Designing a minibinder against a DUF4325 domain-containing protein

A leucine stood on a helix of the target, a DUF4325 domain-containing protein from Bacillaceae, offering a greasy side chain with an aspartate close by on either side. A helical minibinder of 70 residues was modelled against the site around it. Nothing here was measured: all structures and binding outcomes were computational predictions.

Target sequence: MERVFVKDIINSKIAVSPEKGELLYRYLENAIHKRKKTTLSFLDVNDTTTAFLNKAIGNLYNHFSSDVLNQTLTIADMDNLDKYLLSKVITRAKLDIKTNENLTKNIDEVFENE

Starting binder sequence: MSEREERMLRRIRFARAVLRENGSSGTLSEEELSRFLRLIDGEISDEEFEEMIRKHAPKFTPEEVLKLLA

Modelled complex:
């Protein structure tokens, strides 16, 4: 189990932009592919947004099962607001995957039948 | 950081402050929660943000309001 810090991965205490979210996502994707058990610490991160969390963590649900993520990734040192934001992001990511699959299929069927 | 980016950050911090207060008091409706969550995502226009400030201004000090409107 390795402890890593969001502020070090994105080189900032301000975790608001999707661009910085992508940096964190790429780090986590690589660690999970290697099955490296990781504790991701939000210590000293002053600001988060759902935009950042969606890119960094929500997007992982597009590529890994919940079981794999639960076994390899642990989130630490979030305050209550950030925990709430993350729970909304994860719930939405799981619903958006199902919804986006249905929407993409319907659109493709319409254009392909022309 | 540009002046526009600094203004955006102040608006995000405003939304986070309101959301933190709601966690203690539970005064926001689901509609209002959705608006503040969209503000954190950067999906709120300047006009909608000004409306949200006017609606919630009595909850903030004058200094807080001035910073958010700069």
């Amino acid at each position: 189990m390795e402890r890593v810090f969001v502020k070090d991965i994105i080189n900032s205490k301000i975790a608001v932009s999707p661009e910085k979210g992508e940096l964190l996502y790429r780090y986590l994707e690589n660690a999970i592919h290697k099955r490296k058990k990781t504790t991701l610490s939000f210590l000293d991160v002053n600001d988060t947004t759902t935009a950042f969390l969606n890119k960094a963590i929500g997007n992982l649900y597009n590529h890994f099962s919940s079981d794999v993520l639960n076994q390899t990734l642990t989130i630490a040192d979030m305050d209550n607001l950030d925990k709430y934001l993350l729970s909304k992001v994860i719930t939405r990511a799981k619903l958006d995957i199902k919804t986006n699959e249905n929407l993409t299929k319907n659109i493709d069927e319409v254009f392909e039948n022309e | 950081m540009s002046e526009r980016e600094e203004r955006m950050l102040r608006r995000i911090r405003f939304a986070r402050a309101v959301l933190r207060e709601n966690g203690s008091s539970g005064t926001l409706s689901e509609e209002e929660l959705s608006r503040f969550l969209r503000l954190i995502d950067g999906e709120i226009s300047d006009e909608e943000f000004e409306e949200m400030i006017r609606k919630h201004a009595p909850k903030f000090t004058p200094e807080e309001v001035l910073k958010l409107l700069a």

That leucine was L81, and R16, L19 and R20 of the binder's first helix gathered around it. R16 also paired with target D82, hydrogen bonded to T48 and leaned on D47, while R20 paired with target D79. Earlier in the helix, L9 rested on target I14, I12 touched target T49, and R13 formed a salt bridge with target D47. On the second helix, L37 met target Y84, I40 lay against target T49 and L85, and D41 hydrogen bonded to target T50 and the backbone of A51.

Each candidate carried mutations in the binder and was compared with the template, the best design up to that point.

The predicted affinity conferred by L to R at position 9 with I to Q at position 40 trailed that of the template. The mutations put polar groups where hydrocarbon had met target I14, T49 and L85, and the binder could no longer be placed reliably. Lost hydrophobic contact was a plausible cause, at either position or both.

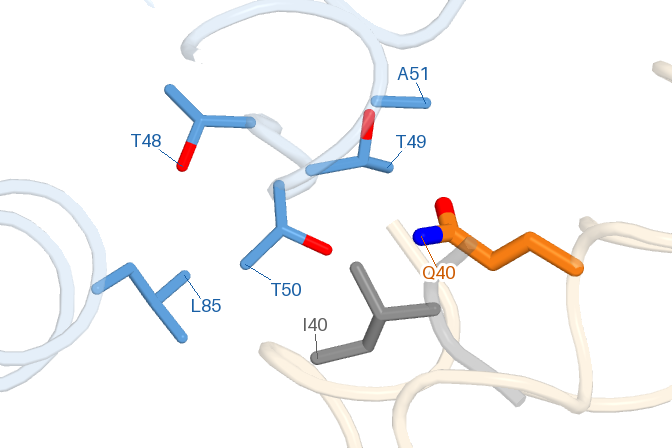
I to Q at position 40, laid onto the template's pose, with the old side chain gray, the new one orange and target residues, including T49 and L85, blue. Dashes in these pictures mark polar contacts in a single prediction; only those that persist from model to model count as bonds in the text.

R to K at position 13 with R to A at position 16 was flagged for a possible loss of predicted affinity. No trustworthy binding arrangement emerged. Lysine kept the charge that had paired with target D47, whereas alanine could not replace arginine's bonds to target T48 and D82, making position 16 the likelier, though unproven, cause.

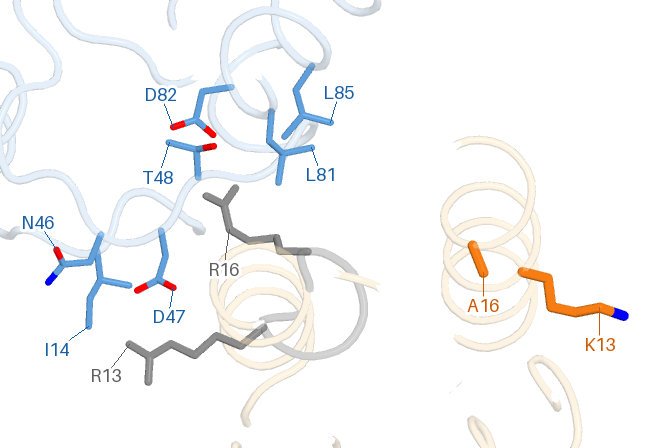
R to K at position 13 and R to A at position 16, laid onto the template's pose near target D47, T48 and D82.

After I to L at position 40 and D to K at position 41, modelled binding was worse than the template's. The complex was too uncertain for new contacts to be read. Leucine remained hydrophobic, but lysine reversed the charge of a side chain that had hydrogen bonded to target T50 and A51.

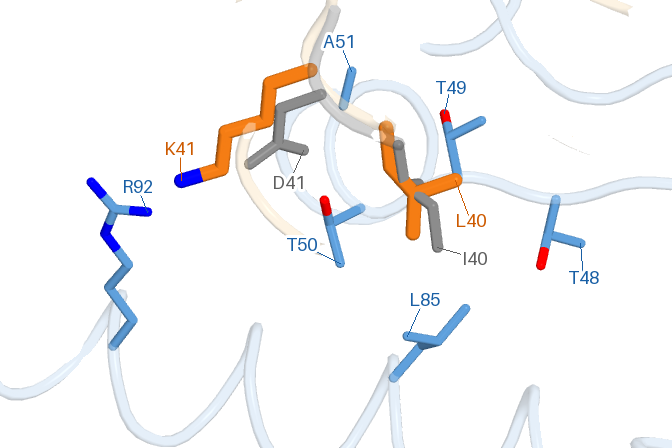
I to L at position 40 and D to K at position 41, overlaid on the template's pose near target T49, T50 and R92.

With R to M at position 20, predicted binding deteriorated, and the binder's placement became doubtful. Methionine could in principle still cover target L81, but it had no charge to offer target D79, which suggested that the salt bridge mattered.

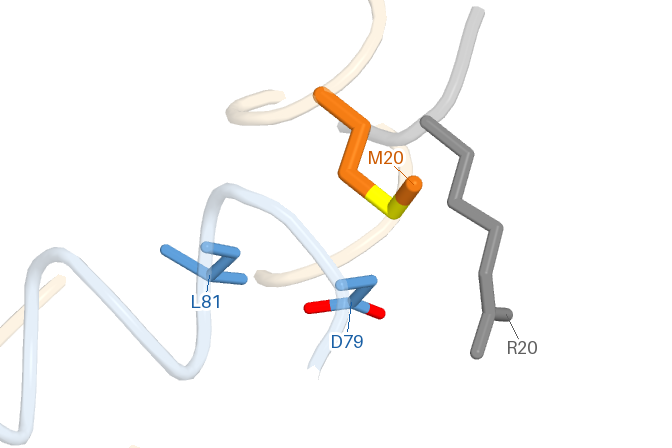
R to M at position 20, beside target D79 and L81.

Set against L to F at position 9 with R to Q at position 13, the template remained the better predicted binder. Phenylalanine brought a bulkier shape to the spot facing target I14, and glutamine gave up the charge pairing with target D47. No dependable complex formed in the model, and the two effects could not be separated.

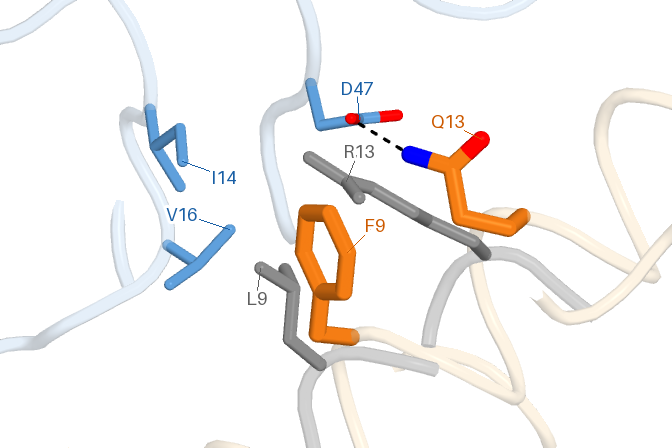
L to F at position 9 and R to Q at position 13, with target I14, V16 and D47.

For R to G at position 20 with D to N at position 41, the prediction was likely worse binding, with no settled docking. Glycine removed the side chain that had reached target D79 and L81, and it also tends to loosen helices. Asparagine kept aspartate's size near target T50 but dropped its charge. Either could have hurt.

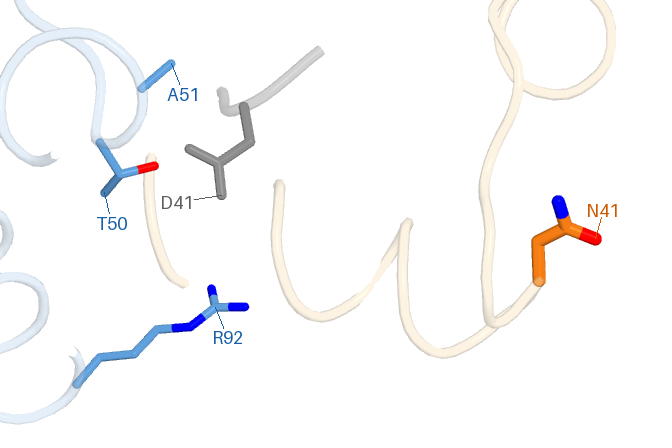
D to N at position 41, laid onto the template's pose beside target T50, A51 and R92.

The computed affinity with D to K at position 41 alone fell behind the template's. The binder's position was again unresolved, so this mutation did harm even without the leucine that had accompanied it earlier. Lysine's charged tip cannot accept hydrogen bonds from target T50 or the A51 backbone, and nearby target R92 may have repelled it.

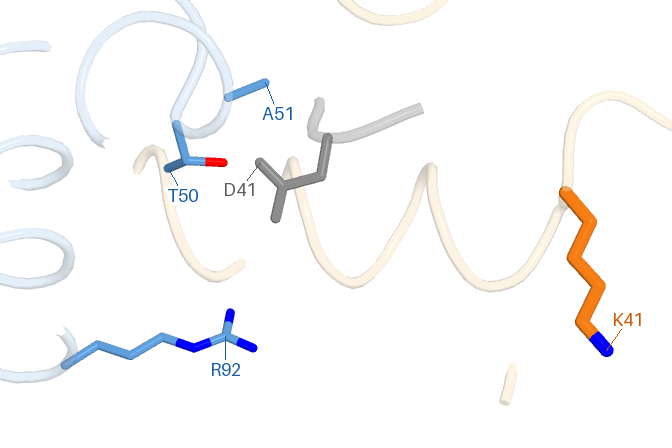
D to K at position 41, overlaid on the template's pose with target T50, A51 and R92.

D to L at position 41 raised a flag for possible loss of predicted affinity. Leucine resembles aspartate in outline but has no polar atoms in its side chain for target T50 and A51. Although no reliable complex showed the cause, the result suggested that avoiding positive charge here was not enough.

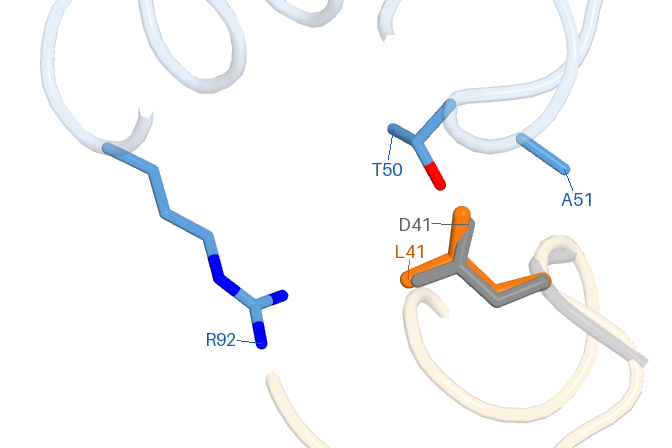
D to L at position 41, superimposed on the template's pose near target T50, A51 and R92.

Binding after I to R at position 40 was predicted to be worse than the template's, and the model found no convincing fit. A long, charged side chain had replaced a hydrophobic one against target T49 and L85. This agreed with the earlier glutamine candidate in suggesting a patch that preferred hydrocarbon. The starting design was still the template.

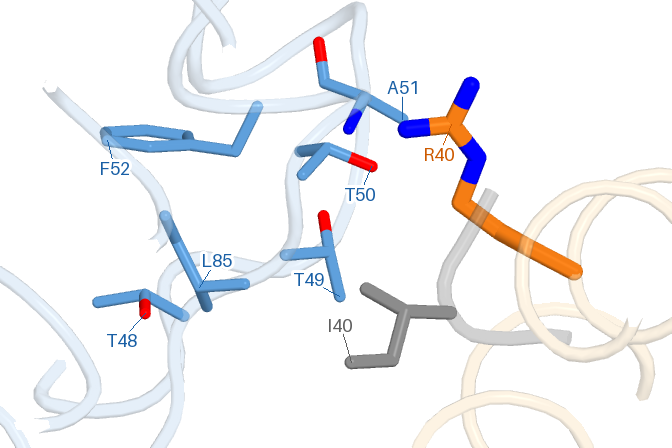
I to R at position 40, laid onto the template's pose near target T49, F52 and L85.

With G to M at position 23 and I to L at position 40, predicted binding improved greatly over the template. Glycine, in the first helix, had made no lasting contact, whereas methionine lay against target N80 and L81. L40 kept isoleucine's contacts with target T49 and L85, and its backbone now hydrogen bonded to the backbones of target T50 and A51 and to the T50 side chain.

Methionine plausibly buried more surface, while leucine, which branches farther from the main chain than isoleucine, may have let the backbones approach each other. Neither mutation was tested alone, so neither could take the credit. Both were carried into the new template.

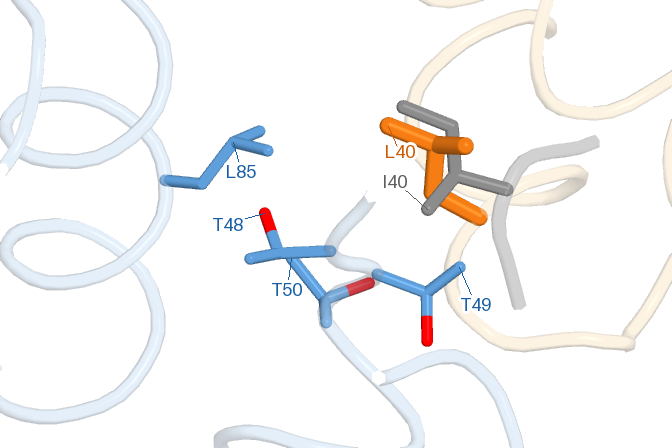
I to L at position 40, with target T48, T49, T50 and L85.

Faced with M to L at position 23 and L to I at position 40, the template stayed the better predicted binder. L23 still touched target N80 and L81 and also reached Y84, but I40 lacked leucine's backbone hydrogen bonds. Next door, binder D41 settled against target T50 and A51 and regained its bond to the A51 backbone, while losing its own backbone bond to T50 and a salt bridge with target R92. That rearrangement may have outweighed the added contacts, though position 23 could also have contributed.

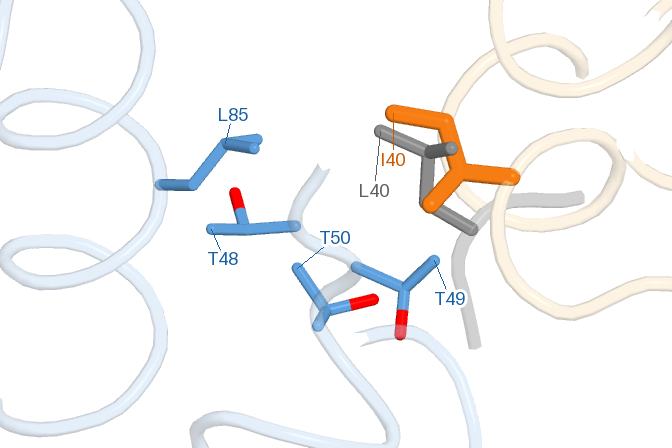
L to I at position 40, with target T48, T49, T50 and L85.

For I to F at position 53, the prediction was likely better binding. Neither side chain, on the third helix, made a persistent contact with the target, so the contacts did not explain the gain. The ring may have steadied the binder's own helices. F53 joined M23 and L40 in the template.

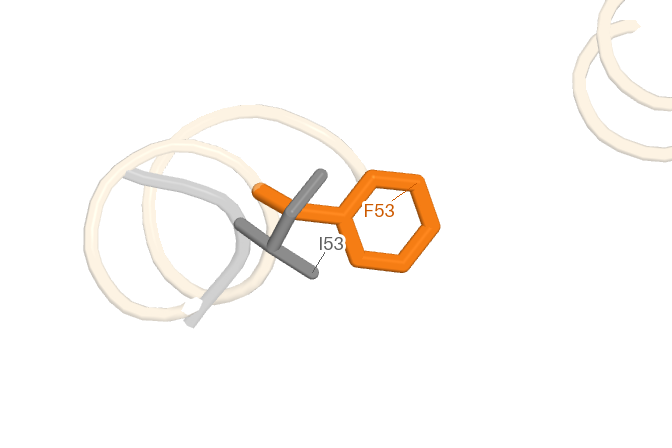
I to F at position 53, with no target residue close enough to draw.

The expected affinity conferred by F to L at position 60 roughly equalled the template's. This loop position did not engage the target with either residue, and the mutation was not kept.

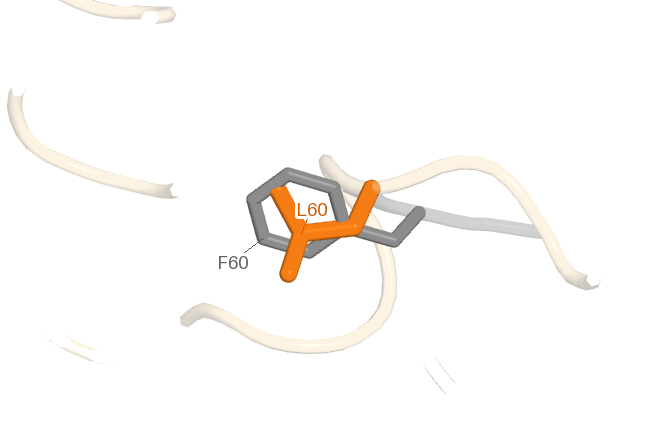
F to L at position 60, with no target residue in range.

R to M at position 16 drew a flag for possible loss of computed affinity. Methionine nestled against target L81 and L85, and binder L19 gained contact with L81, but the hydrogen bonds to target T48 and the salt bridge with target D82 disappeared. Extra hydrophobic contact apparently could not pay for those polar interactions.

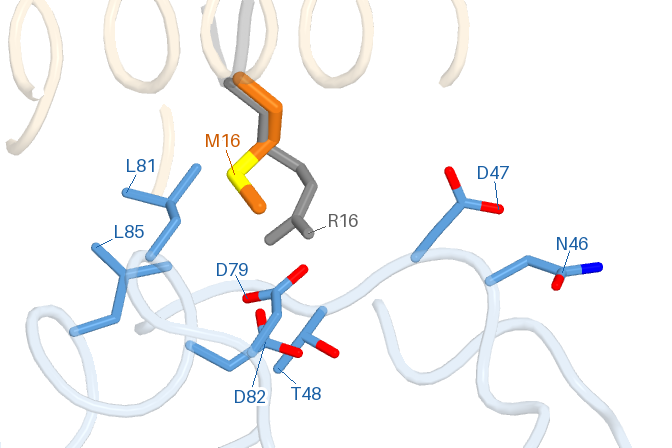
R to M at position 16, among target T48, L81, D82 and L85.

After E to P at position 30, modelled binding was on par with the template's. Neither residue held a contact with the target. Proline often disrupts helices, but it seemed tolerated at this point in the second helix. The template kept its glutamate.

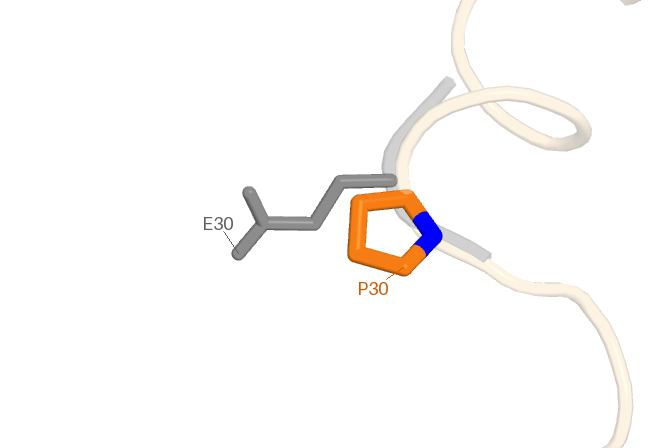
E to P at position 30, with no target residue near enough to show.

With L to E at position 19, predicted binding deteriorated sharply, and no credible docking remained. The leucine had only grazed target L81 and L85, so little direct contact was at stake. More probably, a carboxylate was costly to bury beside those leucines or disturbed the binder's own packing. Even a lightly engaged position can be demanding about its chemistry.

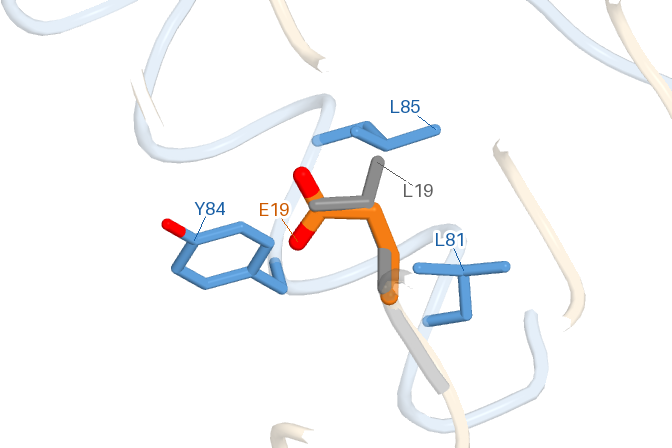
L to E at position 19, facing target L81, Y84 and L85.

With N to H at position 22 in place, the template was about matched as a predicted binder. Neither residue at this first-helix position engaged the target steadily. Binder R16 picked up contact with target D47, and binder M23 with target Y84, without evident benefit, and the mutation was left behind.

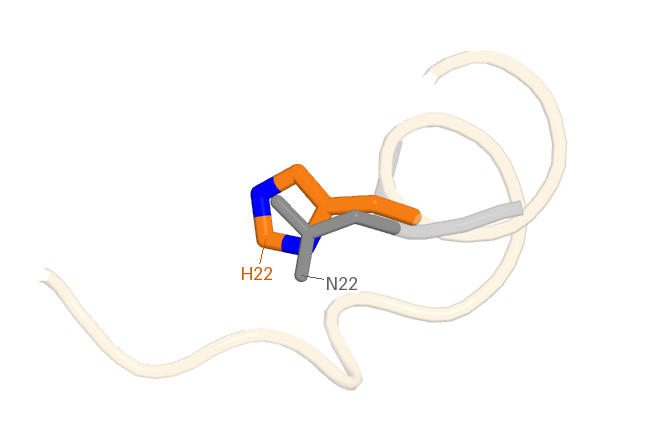
N to H at position 22, with no target residue close enough to appear.

For M to V at position 23 with D to Q at position 41, the prediction was much worse binding. The shorter valine touched target Y84 instead of N80 and L81. Glutamine kept hydrogen bonds to target T50, rested against it and bonded to target N54, but lost the salt bridge with R92. Elsewhere, target D47 gained contact with binder R16 and lost it with binder L9. Giving up methionine's reach and aspartate's charge could both have mattered, in unknown proportions.

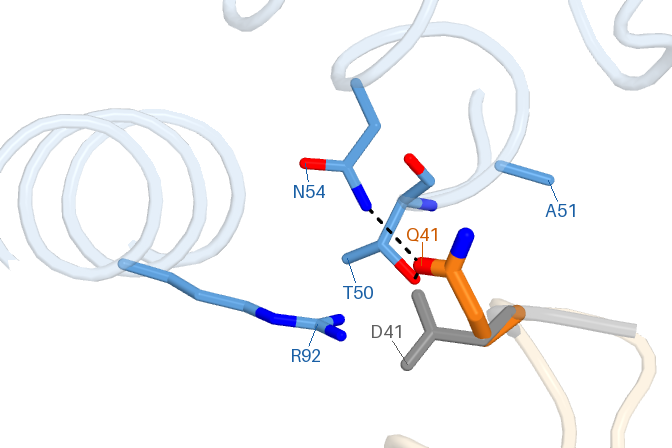
D to Q at position 41, with target T50, A51, N54 and R92.

The predicted affinity conferred by R to S at position 16 trailed the template's. Serine only brushed target L81 and made none of arginine's bonds to target T48 and D82, although binder L19 again closed on L81. A small polar residue and a long hydrophobic one had now both fallen short, suggesting that this position needed length and a charged, hydrogen-donating tip together.

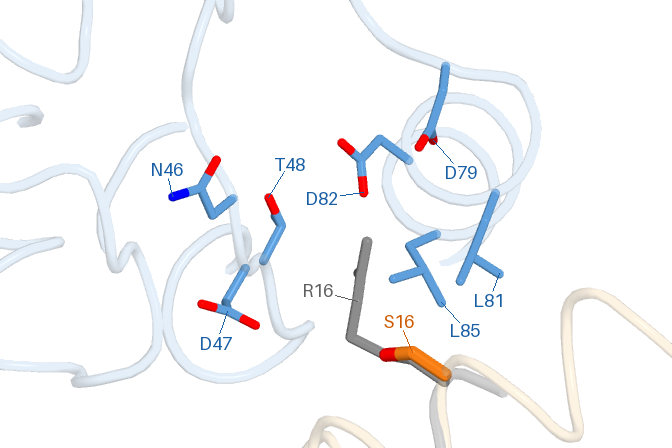
R to S at position 16, among target T48, L81 and D82.

The best design overall carried G to M at position 23, I to L at position 40 and I to F at position 53. It was predicted to bind far better than the start, and its interface was modelled with confidence.

Final binder sequence: MSEREERMLRRIRFARAVLRENMSSGTLSEEELSRFLRLLDGEISDEEFEEMFRKHAPKFTPEEVLKLLA

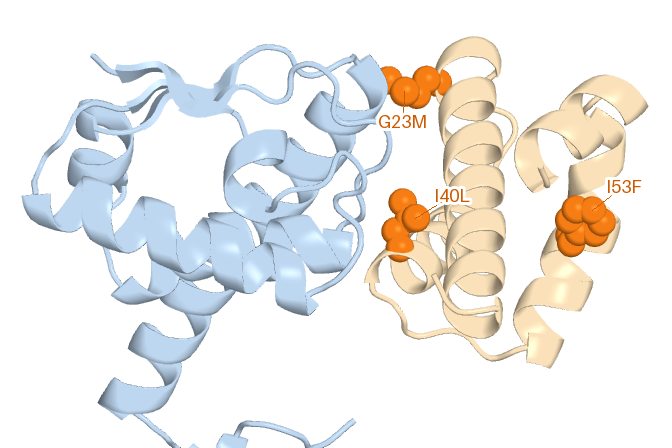
The whole final complex, with the target pale blue, the binder pale orange and the side chains that differ from the start as orange spheres.

On the binder's first helix, the predictions favored arginines facing the target's aspartates: R13 with D47, R20 with D79, and R16 with D82 as well as T48 and L81. Single mutations supported this at positions 16 and 20. Hydrophobic side chains flanked them, with L9 on target I14 and D47, the untested I12 on target V16 and T49, and a long, flexible M23 on target N80 and L81. On the second helix, they favored leucine at position 40, covering target T49 and L85 while its backbone bonded to T50 and A51, and aspartate at position 41, engaging target T50 and R92. Phenylalanine at position 53 helped without any steady target contact.

The predictions disfavored removing the interface arginines, putting charge at the hydrophobic positions 19 and 40, and replacing D41 with a positive or neutral residue. Changes at positions 9 and 13, and branched residues at position 23, also fared worse, although these were only ever tried alongside another mutation.